A tyrosine on one helix of the target lies beneath a cluster of binder side chains, next to a target strand that pairs with a strand of the binder. The target is a glycosyltransferase from Holdemanella biformis, possibly a single domain of it, and the binder is a 72-residue miniprotein.

Target sequence: MKEQGTIILIPSFEPNKKFINYIKQLKNYFSSIVVVNDGSKAEYQPIFDCINQYDEVQVIGYNTNKGKGYALKHGYKYIDDTIQNYSGIITVDCDGQHLVEDVYQISKQLNQGLTSNLVTLL

Starting binder sequence: MKKYKRASKESNKGILTKEILNRAIFVFIKSGNTYKLLVIDGNKAYLIDLESFDEFLEFVSLGDKGEEVEII

The two are predicted to dock like this:
Amino acid sequence: MKEQGTIILIPSFEPNKKFINYIKQLKNYFSSIVVVNDGSKAEYQPIFDCINQYDEVQVIGYNTNKGKGYALKHGYKYIDDTIQNYSGIITVDCDGQHLVEDVYQISKQLNQGLTSNLVTLL
Amino acid sequence: MKKYKRASKESNKGILTKEILNRAIFVFIKSGNTYKLLVIDGNKAYLIDLESFDEFLEFVSLGDKGEEVEII
Repeated sequence: MKEQGTIILIPSFEPNKKFINYIKQLKNYFSSIVVVNDGSKAEYQPIFDCINQYDEVQVIGYNTNKGKGYALKHGYKYIDDTIQNYSGIITVDCDGQHLVEDVYQISKQLNQGLTSNLVTLL
Repeated sequence: MKKYKRASKESNKGILTKEILNRAIFVFIKSGNTYKLLVIDGNKAYLIDLESFDEFLEFVSLGDKGEEVEII
């Protein structure tokens, strides 16, 4: 059963090809994934075009690299403006350093209202 | 340096360097008018209360600005 109410936000600058597989894993657990293309060069567009075809994925962004913080703010503003029914937003990097299962466990605890368990579980 | 109080005793405290802010998982939590941010770096978790969405956006930008944050 996919998570409801938790949005995954991924800032992405010039991602490697493994990013497509990471998205494939994430969409098994999450129904709403927002990817911010932080001004990647045109040679990276096929990666963004590929993942943008998934129903779970929305790619947004701009043409000039502005840095991770800017990309996150852009993504958070987009989510707050366009997605009304969320209880949390989890940010992960596009390089897959955070295991999808770990992200899923975070979202499960969040949806159960057990934020103190998240602090102690880690 | 900006300072934030821990939202609970179970939360870690200390200095979030710009390197930590750049690599950590951020969990923004919205419940009614209550806003929390959980910052996860490896096995450490920092939980803070936020007054608004705008305060959250300011927090997220600190790493890009080269600023550090203390959780107390």

All structures and outcomes here come from computation, and none from experiment. Each candidate is built on the baseline, the best design so far, and compared with it. Substitutions are always in the binder.

## Candidate 1

K to E at position 30, with N to S at position 43, leaves the binder's predicted hold on the target looser. Binder K30 forms a salt bridge with target D80, packs on Y86 and pairs its backbone with S87. E30 gives up all of this, plausibly because its negative charge suits D80 poorly. Position 43 only grazes target L122 either way.

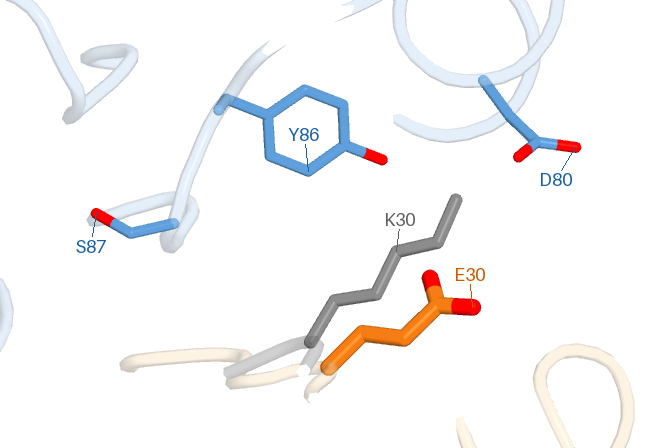
K to E at position 30 near target D80, Y86 and S87, with the old side chain gray, the new one orange and target residues blue. Throughout, dashed lines are the polar contacts of just the one model drawn; the description keeps to bonds found in a majority of the models.

## Candidate 2

If I to E at position 25 and N to D at position 43 are made, the binder is predicted to bind worse. Binder I25 rests on target H98. E25 keeps that contact and hydrogen bonds to the target's V92 backbone, but brings its charge close to D93. Repulsion may outweigh the new bond. Position 43 stays peripheral.

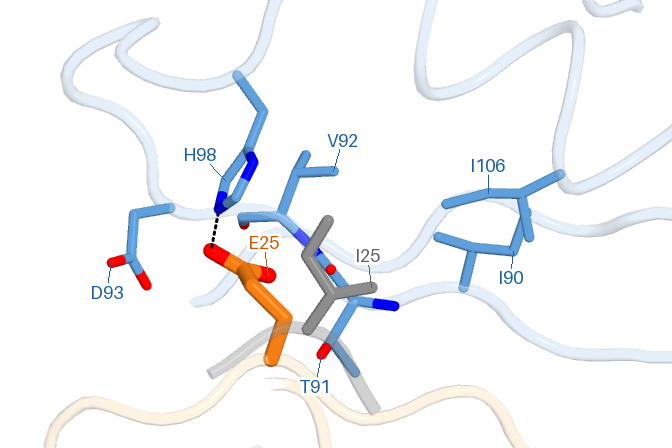
I to E at position 25, with target V92, D93 and H98.

## Candidate 3

D to E at position 64 appears to have no real effect on predicted binding. The longer side chain still touches target G69, but trades a hydrogen bond to its backbone for a salt bridge with K73. The exchange seems even, and the starting design remains the baseline.

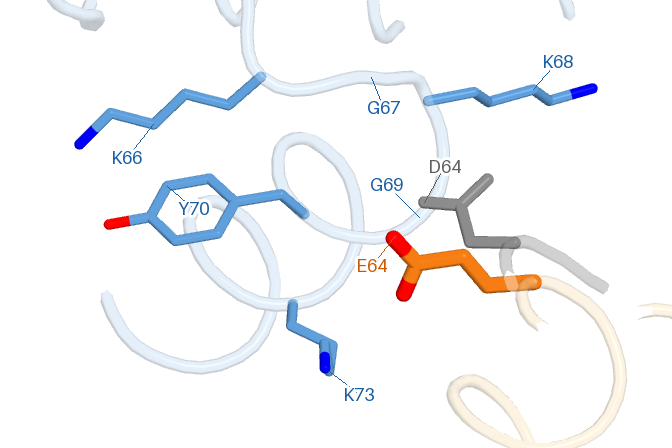
D to E at position 64, with target G69 and K73.

## Candidate 4

The binder carrying S to A at position 11 outperforms the baseline in predicted binding. In this binder loop, serine hardly reaches target V119, whereas alanine packs against it. A small nonpolar group plausibly suits valine better than a hydroxyl does. Binder V60 also gains contact with target K73. This becomes the baseline.

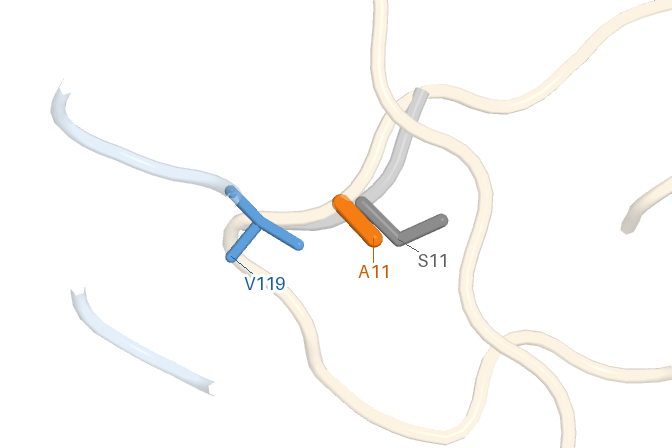
S to A at position 11, beside target V119.

## Candidate 5

Were the binder to take on A to R at position 24, the predicted result would be a large loss of binding. Both residues merely brush target H98, so local contacts do not explain it. Binder A11 and L47 both lose their packing on target V119, suggesting that the bulky arginine unsettles the fit elsewhere.

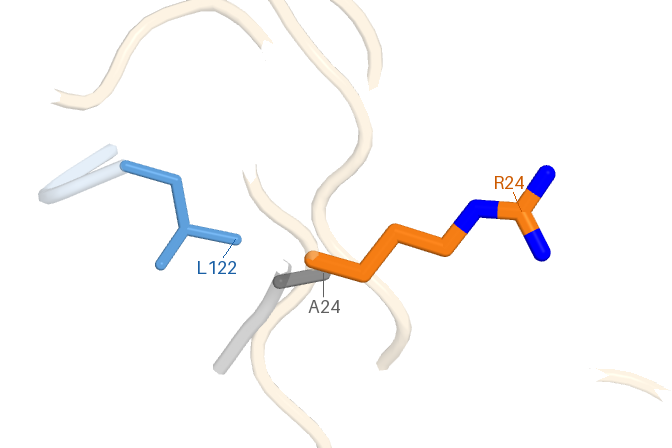
A to R at position 24, with target L122.

## Candidate 6

Computationally, the binder carrying N to W at position 22 and F to T at position 53 binds less well than the baseline. W22 keeps a backbone hydrogen bond to target K68 and adds packing there. On the binder's second helix, F53 spans target Y76, K77 and D80, while the smaller T53 reaches only Y76. Binder K30 also loses its salt bridge. Thinner coverage of the target helix is a likely cause, though neither substitution is tested alone.

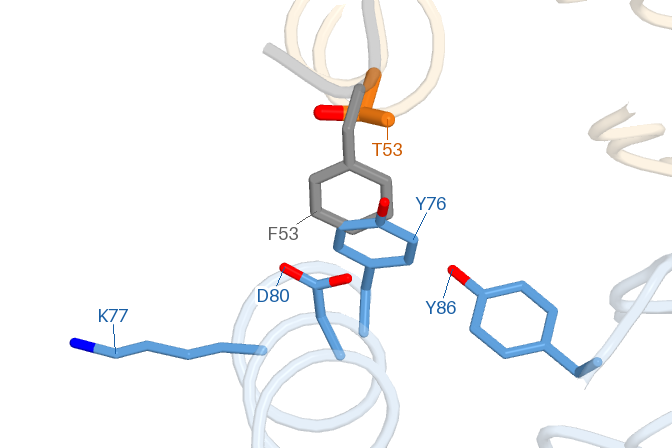
F to T at position 53, with target Y76, K77 and D80.

## Candidate 7

K to I at position 30, with F to W at position 53, leaves the modelled grip far looser. I30 keeps the contacts with target Y86 and S87 but has no charge to offer D80. W53 covers target Y76 and D80 yet misses K77, and binder V60 and S61 lose touch with target K73. Either substitution could be responsible.

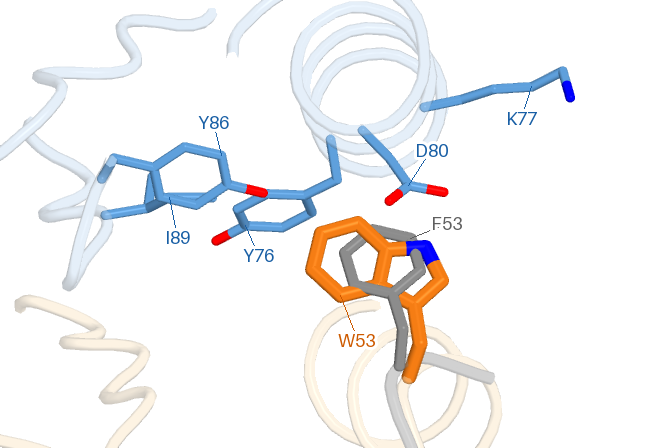
F to W at position 53, with target Y76, K77 and D80.

## Candidate 8

If R to G at position 23 and I to T at position 29 are made, the binder is expected to bind about equally well. Position 23 hydrogen bonds to target H98 through its backbone, which glycine can also do. T29 retains packing on target L110 and adds L114, perhaps offsetting binder K30's lost contacts with target Y86 and S87. The baseline stands.

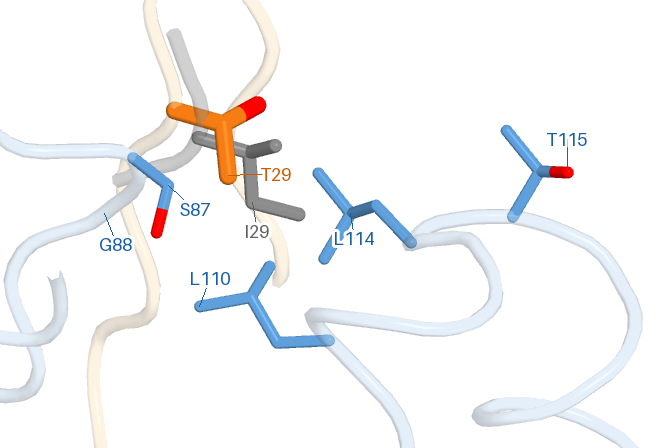
I to T at position 29, with target L110 and L114.

## Candidate 9

K to R at position 30, with F to L at position 56, appears to improve predicted binding. R30 replaces the salt bridge to target D80 with hydrogen bonds to the backbone of Q84 and Y86, a natural role for its guanidinium group. L56 packs on target Y76 as phenylalanine did, and binder F26 engages target T91 more fully. The credit cannot be divided, and both substitutions enter the baseline.

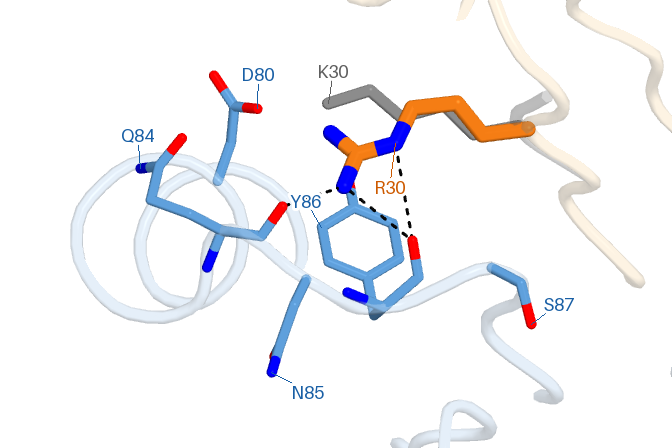
K to R at position 30, with target D80, Q84 and Y86.

## Candidate 10

The binder carrying F to L at position 28 and R to K at position 30 roughly matches the baseline in computed binding. L28 keeps its packing and backbone pairing with target I89 but no longer reaches Y86. K30 loses arginine's side-chain hydrogen bonds and forms no salt bridge here, yet still packs on target Y86 and pairs with S87. The preserved strand pairing may explain the tolerance. Neither substitution is kept.

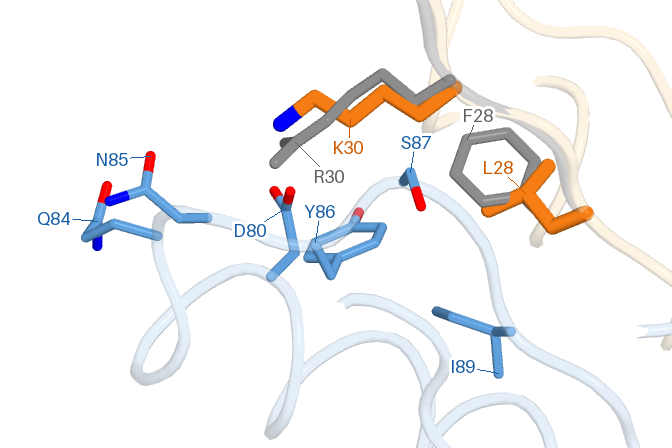
R to K at position 30 and F to L at position 28, with target Y86, S87 and I89.

## Candidate 11

Were the binder to take on V to S at position 60, predicted binding would hardly change. Valine lies against target K73 and Y76, and serine against L72 and Y76. This helix position seems able to do without valine's greasy bulk. The baseline keeps V60.

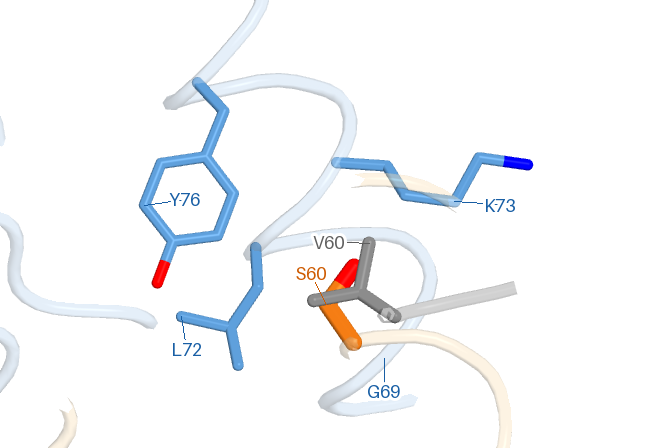
V to S at position 60, with target L72, K73 and Y76.

## Candidate 12

Computationally, the binder carrying V to I at position 27 and R to W at position 30 binds far worse than the baseline. I27 meets the same target residues as valine: I90, I106 and L110. W30 keeps only the backbone pairing with target S87, losing the hydrogen bonds to Q84 and Y86. Neither it nor binder F28 now packs on Y86. The contacts point to tryptophan, although crowding by I27 cannot be excluded.

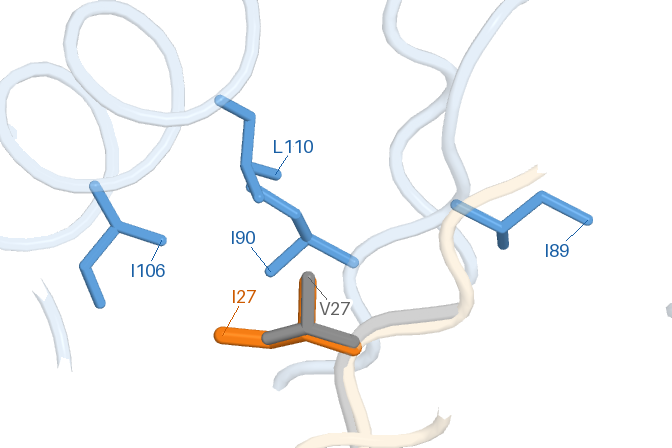
V to I at position 27, with target I90, I106 and L110.

## Candidate 13

R to Y at position 23, with A to R at position 45, leaves the predicted hold about as it was. Position 23 only skims the target in both forms. R45 packs on target V119 and L122 as alanine does, presumably using the nonpolar stem of its side chain. Nothing is carried forward.

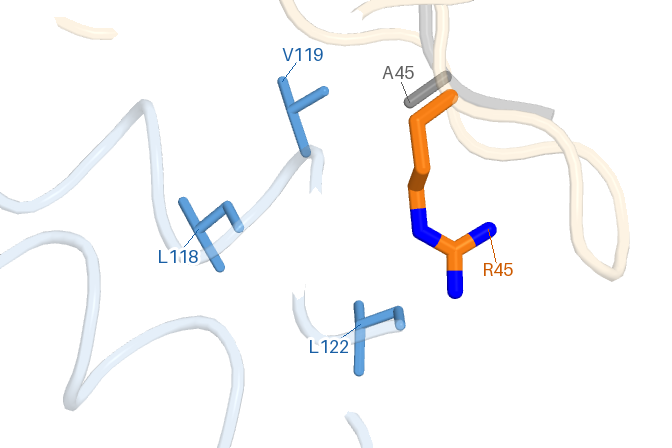
A to R at position 45, with target V119 and L122.

## Candidate 14

If A to I at position 11 is made, the binder is predicted to bind worse. Isoleucine packs on target V119, which alanine scarcely touches in the current baseline, so the contacts do not account for the loss. A branched side chain may be awkward in this loop.

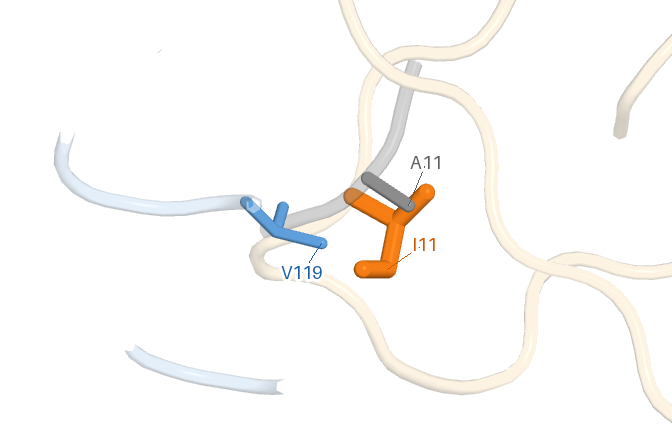
A to I at position 11, beside target V119.

## Candidate 15

R to K at position 30, with G to M at position 63, appears to strengthen predicted binding. K30 gives up the hydrogen bonds to the target's Q84 and Y86 backbone and regains the salt bridge with D80. Position 63 has no steady target contact before or after, though methionine may stabilize the binder's helix better than glycine. Lysine's return gave no gain in candidate 10, so it cannot simply take the credit. Both substitutions enter the baseline.

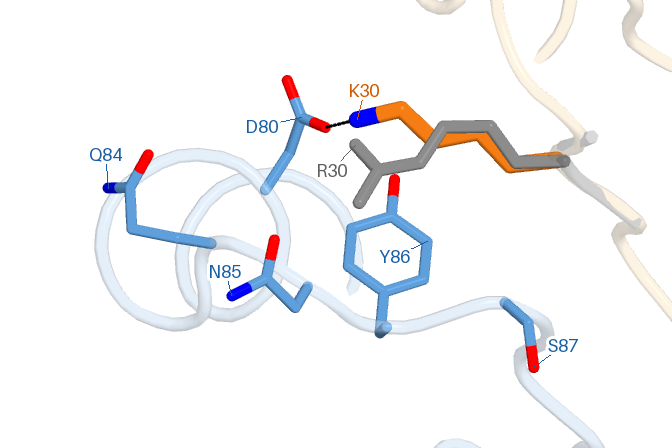
R to K at position 30, with target D80, Q84 and Y86.

## Candidate 16

The binder carrying E to K at position 10 and F to L at position 26 is level with the baseline in predicted binding. K10 packs on target T120, which glutamate only grazes. L26 keeps the backbone pairing with target T91 but loses phenylalanine's other contacts there. The effects may cancel, and the baseline is unchanged.

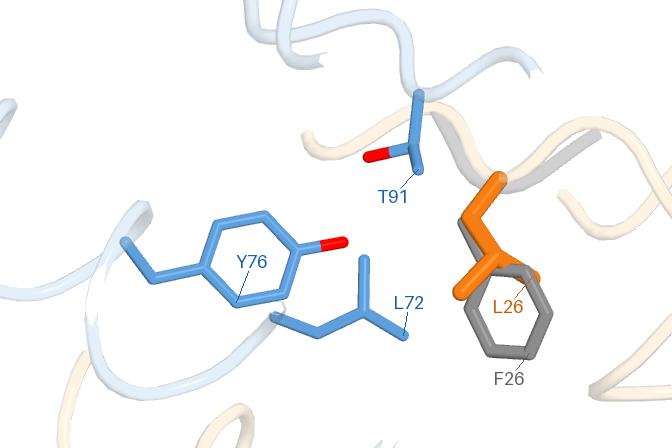
F to L at position 26, with target L72, Y76 and T91.

## The final design and what the target wants

Candidate 15 is the best overall, with a confidently modelled interface and predicted binding far better than the start. It differs by S to A at position 11, F to L at position 56 and G to M at position 63.

Final binder sequence: MKKYKRASKEANKGILTKEILNRAIFVFIKSGNTYKLLVIDGNKAYLIDLESFDELLEFVSLMDKGEEVEII

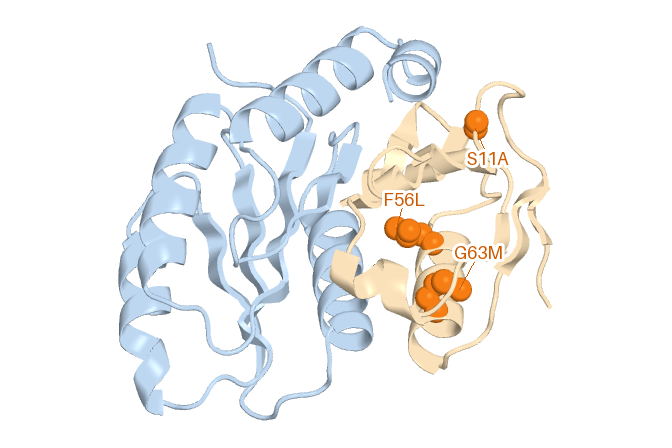
The final complex, with the target pale blue, the binder pale orange and side chains that differ from the start as orange spheres.

The predictions favor a binder strand whose positions 26, 28 and 30 pair with target T91, I89 and S87. Leucine is tolerated at 26 and 28 in the combinations tried. Position 30 favors a long, positive side chain, lysine or arginine, while every candidate with glutamate, isoleucine or tryptophan there fares worse.

On the binder's helix, the predictions favor F53 across target Y76, K77 and D80, with L56, L57 and V60 also covering Y76. Nonpolar binder residues I25, V27, I29, L38, I40 and L47 cover the patch formed by target I90, I106, L110, L118, V119 and L122. Alanine is the favored residue at binder position 11, while 23, 45, 60 and 64 allow some variation.

The models argue against arginine at binder position 24. Less certainly, since these came with other substitutions, they disfavor threonine or tryptophan at 53 and a negative charge at 25, close to target D93.